The target is a Sel1 repeat family protein from Bacteroidales, possibly a single domain of it: MTMKHEELPDYGPRDIDDEYFQEIYRADRVLARAEKGDLEAMYEMGLRFYFGEGRRENYRLALKYFLKPADEGNACAQYYVGSIYETGETENEKEFRGVKQNPEEAALWFAKAAALGNEDAAKALERLREAGLVSSEK

The starting antibody Fv has heavy (H:) and light (L:) chains, each numbered sequentially: VH: QVQLQQPGAELVKPGASVKLSCKASGYTSTAYLIHWVKQRPGRGLEWIGRIYQFDGRTAYNEKFKSKATLQVDKPSSTAYMQLSSLTSEDSAVYYCARQERPGGNGEMYWGQGTTLTVSS VL: QAVVTQESALTTSPGETVTLTCRSSTGADLTGINVNWVQEKPDHLFTGLIGGTSNRTPGVPARFSGSLIGDKAALTITGGQTEDEAIYFCALWYGEQRVFGGGTKLTVL

Co-folded model of the target and the binder:
């Protein structure tokens, strides 16, 4: 790790027992690696923002962290990017944490993951086509 | 309707291992994870761990790291928890709970639980 | 692990608003932590009510709402119903770890 100490965020209470702080510091180390472009750490940060693990869920940040692994051929990341665009924003409290629904973009990412053998992405692509949310290949 | 199917009961002997199942049905398939939870009378709920259904990534409660092993079988949409070296302290009801993407809400779907009895 | 504290029991009446609370035993700030609420009814019937601190699970009545104020998470039942008599658990999510509270038994008289 080459990051200086002052770059680590200050998470949660400082008075909690060592087990709690160990979880917070582990999350900080993953974030620091992701900020340096470590693809596995970026994928993990994407998952944490997508599922709200150690962070409040934030689909814009999940997308930010998933995109580079997805561009580099991580089929799992491609599937999650597709899922974010398929579901998109809700009309309610999640606008600031969501991404506008975009079935066409979702289909593009699902197609990339399916081409790499991701069966769930292939099913998702068919679901979008059958619902009429994206054009078929004709 | 989304449902998680667990066996109702398991009876096993001390020292044995058991593999508890959690089969998802009625799902149209989204990215999700499965939590496992232990319930004993008077002891509340204990989180055992969780597994990402999609890629099998796991996280465990420290107390259960040497007791439980989580697995998924994607073709059957089934998650498994193996409990090893069973003792009477392992007698409990064990639940699985599916967490979907937060836009669809966290632990929306709970199984009905498996009652595990460890008895000589 | 941190201990998570809930009221052991609360009583309300039909039509009344009741608020259940959930906090870390150390008074930790819950900002940035996901809080889940689950309902247990007789015969071990568990229903997820709230995920991500404030996100109502689809199909859960609108009278249930979740919020976060400093060192407490709150489940508010606005206009409680007799069928809301149950045990309510919160769970605090610390990184990849999850800690359940002891549960609040809600009685509706």
């Amino acid at each position: 790790m080459t990051m200086k100490h002052e770059e680590l965020p200050d998470y949660g209470p400082r008075d909690i027992d060592d087990e709690y702080f160990q979880e917070i510091y582990r999350a900080d180390r993953v974030l620091a690696r992701a900020e340096k472009g470590d693809l596995e750490a970026m994928y993990e940060m994407g998952l944490r923002f997508y599922f709200g693990e150690g962070r409040r869920e934030n689909y814009r940040l999940a997308l930010k962290y998933f995109l580079k692994p997805a561009d580099e051929g991580n089929a799992c990341a491609q599937y999650y990017v597709g899922s974010i665009y398929e579901t998109g924003e809700t009309e309610n409290e999640k606008e600031f944490r969501g991404v506008k629904q975009n079935p066409e973009e979702a289909a593009l990412w699902f197609a990339k993951a399916a081409a790499l053998g991701n069966e769930d992405a292939a099913k998702a692509l068919e679901r979008l086509r059958e619902a009429g949310l994206v054009s078929s290949e004709k | 309707q989304v449902q998680l199917q667990q066996p109702g009961a398991e009876l096993v002997k001390p020292g044995a291992s058991v593999k508890l199942s959690c089969k998802a049905s009625g799902y149209t398939s989204t990215a999700y994870l499965i939590h496992w939870v232990k319930q004993r009378p008077g002891r509340g709920l204990e989180w055992i761990g969780r597994i990402y259904q999609f890629d099998g990534r796991t996280a465990y409660n420290e107390k259960f790291k040497s007791k439980a092993t989580l697995q998924v079988d994607k073709p059957s949409s089934t998650a498994y928890m193996q409990l090893s070296s069973l003792t009477s302290e392992d007698s409990a009801v064990y639940y699985c709970a599916r967490q979907e993407r937060p836009g669809g809400n966290g632990e929306m779907y709970w199984g009905q639980g498996t009652t595990l009895t460890v008895s000589s | 692990q941190a201990v998570v504290t809930q009221e052991s029991a609360l009583t309300t009446s039909p039509g009344e608003t009741v608020t259940l609370t959930c906090r870390s035993s150390t008074g930790a700030d819950l900002t940035g932590i996901n809080v889940n609420w689950v309902q247990e009814k007789p015969d071990h019937l568990f229903t997820g009510l709230i995920g991500g601190t404030s996100n109502r699970t689809p199909g859960v009545p609108a009278r249930f709402s979740g919020s976060l104020i400093g060192d407490k998470a709150a489940l508010t039942i606005t206009g409680g119903q007799t069928e809301d008599e149950a045990i309510y658990f919160c769970a605090l999510w610390y990184g990849e770890q999850r800690v359940f509270g002891g549960g609040t038994k809600l009685t509706v008289l």

All structures and binding outcomes here are computational predictions, and none has been measured.

The first mutant, H:D55Y, is predicted to diminish binding. H:Asp55, in CDR-H2, hydrogen-bonds to target Tyr43, whereas the tyrosine finds no steady partner. The pose shifts, and neighboring H:Phe54 loses its packing on target Cys76, Tyr79 and Asn118. A large ring seems to fit poorly where a short carboxylate sat. The starting design remains the running best.

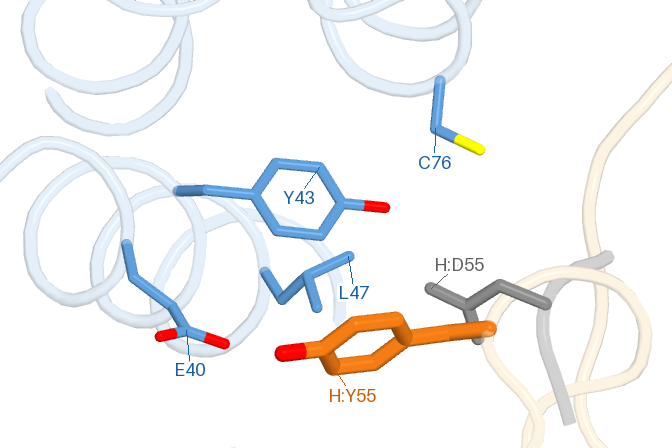
H:D55Y near target Glu40, Tyr43, Leu47 and Cys76, with the old side chain gray, the new one orange and target residues blue. The close-ups each come from a single predicted structure, whose polar contacts are dashed; a bond that most other predictions lack is treated as absent in the text.

Combining H:T30S with H:Y52G gives a mutant expected to be a stronger binder. In CDR-H1, H:Thr30 only grazes target Tyr79, while serine hydrogen-bonds to target Asp120 through both backbone and side chain. In CDR-H2, glycine gives up the packing of H:Tyr52 on target Leu47, Phe51 and Glu53, and its hydrogen bond to Glu53. Nearby H:Arg57 gains a salt bridge to target Glu44, perhaps using the freed space. Neither edit can be credited alone, and both enter the running best.

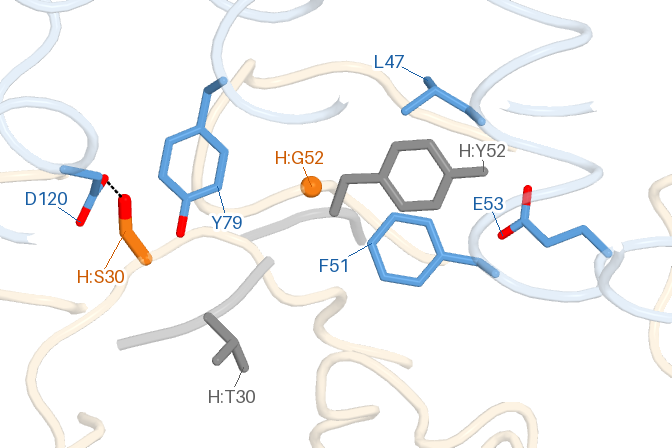
H:Y52G and H:T30S with target Leu47, Phe51, Glu53, Tyr79 and Asp120.

With H:D55N, L:G32E and L:N34S together, the mutant is predicted to bind far more weakly. The original residues hold both ends of the site: H:Asp55 bonds to target Tyr43, while in CDR-L1, L:Gly32 bonds to the backbone of target Arg56 and L:Asn34 to target Gly52 and Glu57. The mutant has no reliable pose, so its contacts cannot identify a culprit.

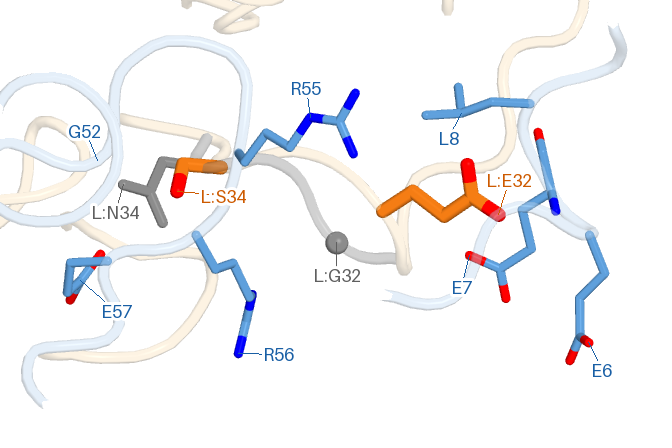
L:G32E and L:N34S laid onto the earlier design's pose, near target Gly52, Arg55, Arg56 and Glu57.

The mutant carrying H:F54Y, H:G103L and L:I33W is inferior by the score. The new hydroxyl at H:54 allows a hydrogen bond to target Asn118, but the ring leaves target Tyr79. H:Leu103, in CDR-H3, stays peripheral, while L:Trp33 packs on target Gly54 and Arg55, which isoleucine only brushed. The pose moves and H:Pro102 loses contact with target Phe51 and Tyr59, so the added bulk may cost more than it gains.

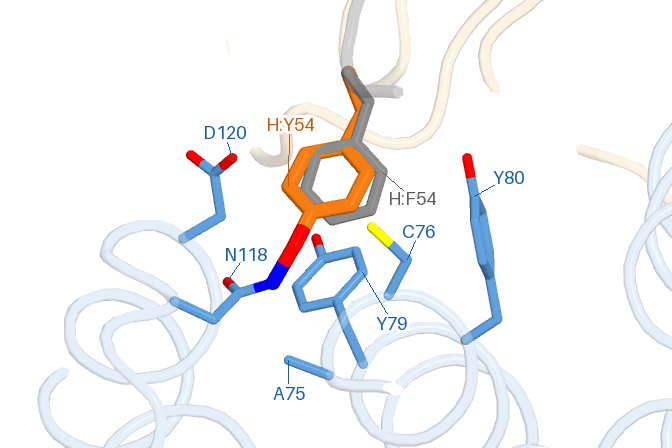
H:F54Y among target Cys76, Tyr79, Tyr80, Asn118 and Asp120.

On its own, L:N34Q is predicted to diminish binding sharply. Asparagine hydrogen-bonds to the backbone of target Gly52 and to Glu57, and packs on Arg56. Glutamine keeps the Glu57 bond but merely rests against Gly52, and the pose shifts. The amide is the same, so the extra methylene probably spoils its placement against this target loop.

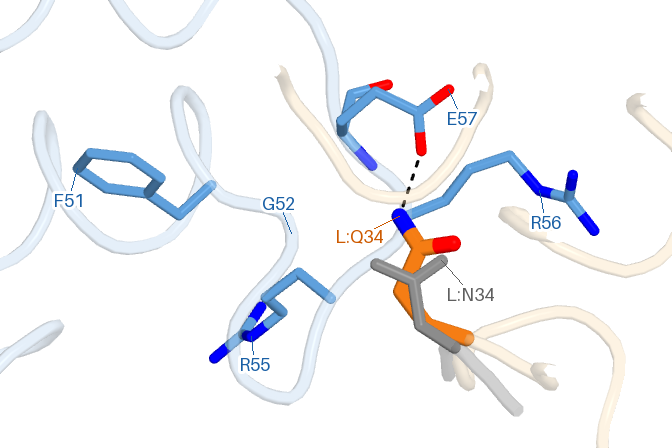
L:N34Q beside target Gly52, Arg55, Arg56 and Glu57.

The CDR-L1 pair L:A28L and L:D29Y leaves predicted binding about the same. Leucine loses the alanine's packing on target Tyr20, and neither residue at L:29 has a steady contact. In the shifted pose, gains such as a salt bridge from H:Lys74 to target Asp120 may offset the losses. The running best is unchanged.

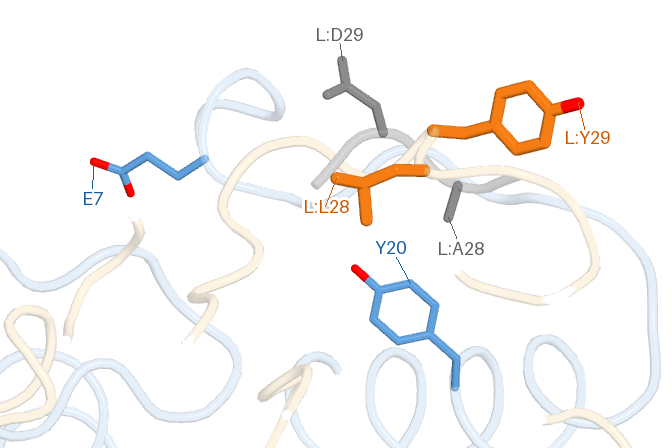
L:D29Y and L:A28L with target Glu7 and Tyr20.

Now tried alone, L:G32E is predicted to boost binding. Glutamate keeps the glycine's backbone bond to target Arg56, packs on target Phe21, and forms salt bridges to target Arg55 and Arg97. A carboxylate plausibly suits this basic patch of an otherwise acid-rich target. The edit joins the running best, and its result suggests that H:D55N, L:N34S or the combination caused the earlier collapse.

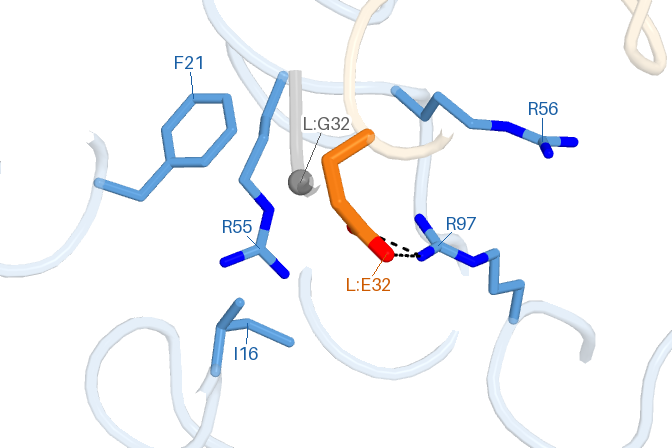
L:G32E with target Phe21, Arg55, Arg56 and Arg97.

The L:D29S mutant is expected to be a much weaker binder. Neither aspartate nor serine contacts the target steadily, so local contacts do not explain the drop. The effect may be indirect: the pose shifts, breaking the salt bridges from L:Glu32 to target Arg55 and from H:Arg50 to target Glu44.

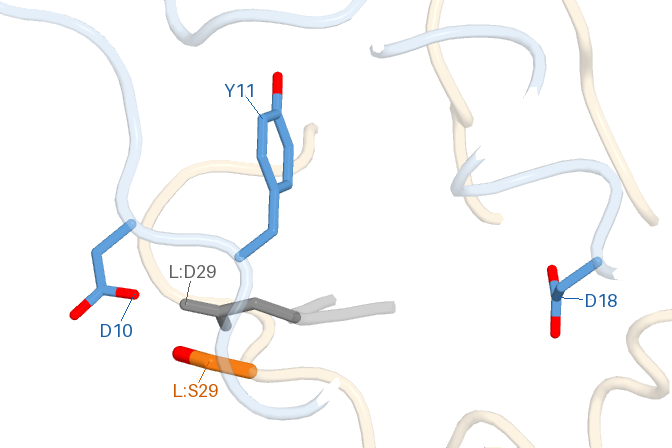
L:D29S with target Asp10, Tyr11 and Asp18.

H:L33F, in CDR-H1, is far inferior by the score. Leucine packs on target Phe51, and phenylalanine reaches both Phe51 and Glu53. However, the binder repositions, H:Arg57 leaves target Leu47, and salt bridges to target Glu44 and Arg97 disappear. The ring is probably too large for this spot.

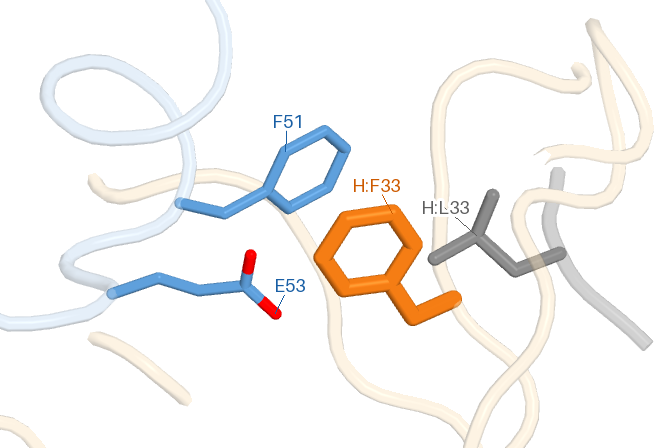
H:L33F against target Phe51 and Glu53.

Together, H:R101G, L:D29Y and L:I33T are predicted to weaken binding. In CDR-H3, H:Arg101 packs on target Tyr50 and Tyr59 and hydrogen-bonds to the latter, whereas glycine only skims Tyr50 and Phe51. L:Tyr29 brushes target Tyr20, and L:Thr33 packs on target Arg56. The pose shifts and L:Glu32 loses its bridge to target Arg55, but the cost cannot be assigned to one edit.

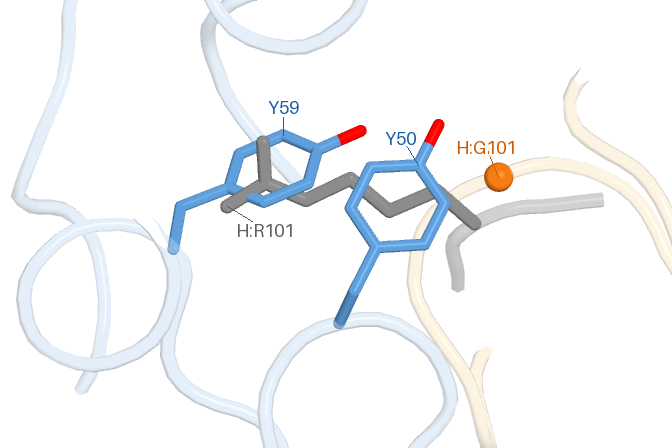
H:R101G near target Tyr50 and Tyr59, with the old binder laid onto the new pose.

The conservative edit H:D55E is also predicted to bind more weakly. Glutamate keeps both the hydrogen bond and the packing on target Tyr43. Its longer reach may displace the heavy chain, since H:Ser30 loses its backbone bond to target Asp120 and H:Ala31 leaves target Tyr79. Length appears to matter here even when charge is preserved.

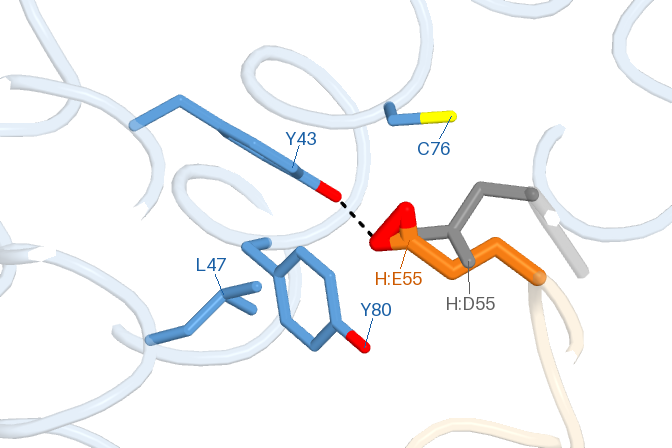
H:D55E with target Tyr43, Leu47, Cys76 and Tyr80.

Pairing H:R101K with L:G95S yields a mutant inferior by the score. Lysine packs on target Tyr50, Phe51 and Tyr59 but lacks the arginine's hydrogen bond. In CDR-L3, serine exchanges the glycine's backbone bond to target Tyr20 for packing on target Glu23. Either exchange could account for the decline.

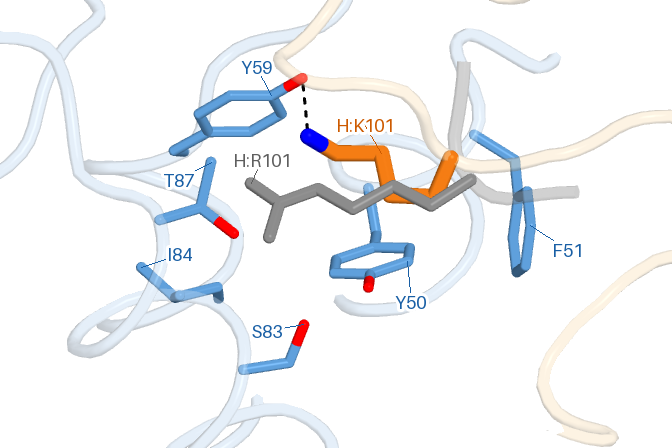
H:R101K near target Tyr50, Phe51, Tyr59 and Thr87.

A mutant with H:D55N, H:R101P and L:D29E is expected to be a far weaker binder. No dependable pose emerges to show what becomes of the hydrogen bonds to target Tyr43 and Tyr59. Proline could constrain CDR-H3, and both mutants lacking a pose share H:D55N, but neither cause is isolated.

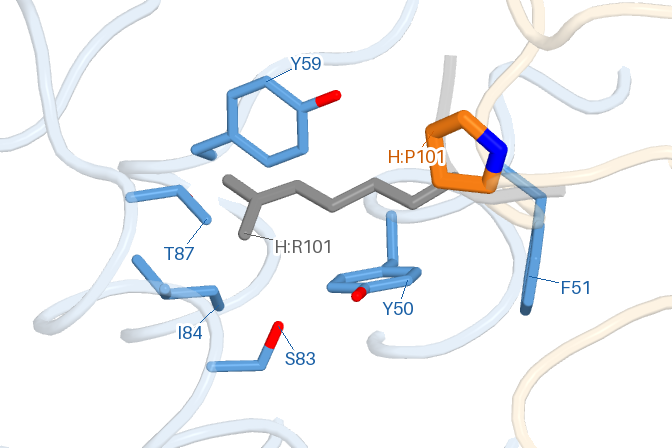
H:R101P laid onto the earlier design's pose, near target Tyr50, Phe51 and Tyr59.

H:R101I alone is predicted to diminish binding greatly. Isoleucine packs on target Tyr50 and Phe51 but loses the arginine's contacts with Tyr59, while L:Glu32 loses its bridge to target Arg97. A branched, nonpolar side chain may sit awkwardly in this part of the loop.

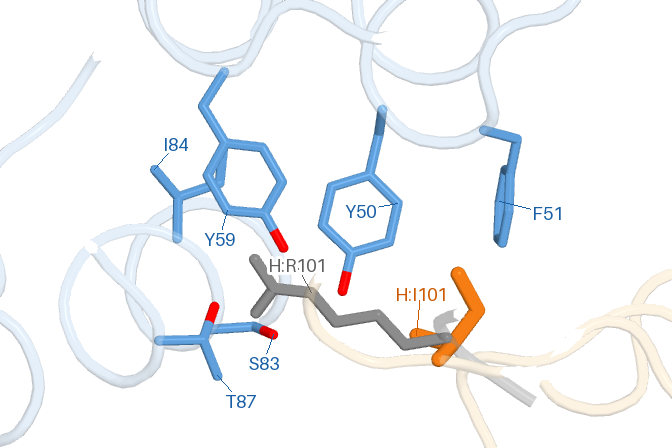
H:R101I near target Tyr50, Phe51 and Tyr59.

With H:R101H, the mutant is predicted to bind more weakly. Histidine reproduces the packing on target Tyr50 and Tyr59 and the hydrogen bond, so those contacts do not explain the result. The shifted pose may, as it sacrifices salt bridges to target Glu44 and Arg55.

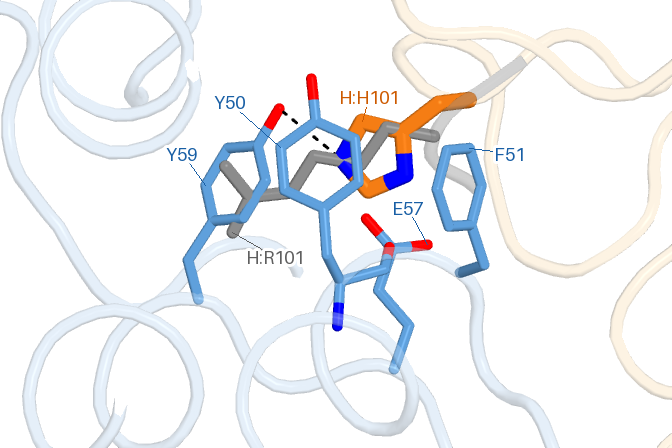
H:R101H near target Tyr50, Phe51, Glu57 and Tyr59, with the old binder laid onto the new pose.

The combination of H:F54L, H:R101G and L:W93N is predicted to bind more tightly. Leucine keeps the phenylalanine's packing on target Cys76, Tyr79, Tyr80 and Asp120, losing only Asn118. H:Gly101 makes just glancing contacts, and in CDR-L3, L:Asn93 gives up the tryptophan's packing on target Glu53 and Gly54. As the pose shifts, H:Ser30 packs on target Tyr79 and Asp120 and moves its backbone bond to Tyr79. Three smaller side chains may let the binder settle better. H:R101G also appeared in an inferior mutant, so the credit belongs to the set, which is carried forward.

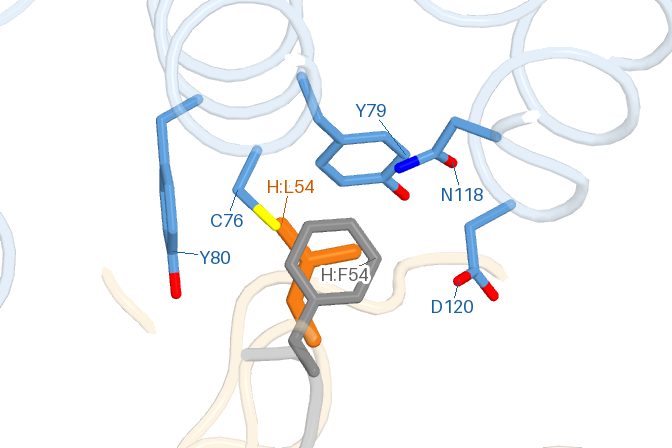
H:F54L among target Cys76, Tyr79, Tyr80, Asn118 and Asp120.

This mutant is the best overall, far superior to the start by the score and with a confidently predicted interface. It carries H:T30S, H:Y52G, H:F54L, H:R101G, L:G32E and L:W93N: VH: QVQLQQPGAELVKPGASVKLSCKASGYTSSAYLIHWVKQRPGRGLEWIGRIGQLDGRTAYNEKFKSKATLQVDKPSSTAYMQLSSLTSEDSAVYYCARQEGPGGNGEMYWGQGTTLTVSS VL: QAVVTQESALTTSPGETVTLTCRSSTGADLTEINVNWVQEKPDHLFTGLIGGTSNRTPGVPARFSGSLIGDKAALTITGGQTEDEAIYFCALNYGEQRVFGGGTKLTVL

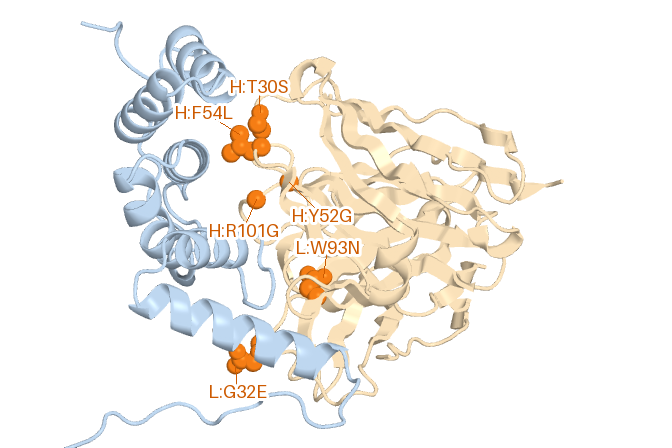
The final complex, with the target pale blue, the binder pale orange and side chains that differ from the start as orange spheres.

Against the target's aromatic helices, the predictions favor modest nonpolar side chains: H:Ala31 on Tyr50 and Tyr80, H:Leu33 on Phe51, H:Leu54 on Cys76, Tyr79 and Tyr80, and H:Pro102 on Tyr59. They favor short polar residues for hydrogen bonds: H:Ser30 to target Asp120, H:Asp55 to target Tyr43, and L:Asn34 to the backbone of target Gly52.

The target's acidic residues are met by positive charges, with H:Arg57 at Glu40 and Glu44, H:Arg50 and L:Arg98 at Glu53, and H:Lys74 at Asp120. Glutamate is favored at L:32, although its salt bridges are not evident in the final pose. Small residues at H:52, H:101 and L:93 are supported only alongside their accompanying edits.

The predictions argue against larger residues at H:33, H:55 and L:34, isoleucine or histidine at H:101, and serine at L:29. Extra bulk that adds a local contact is best avoided when it disturbs the pose that supports all the others.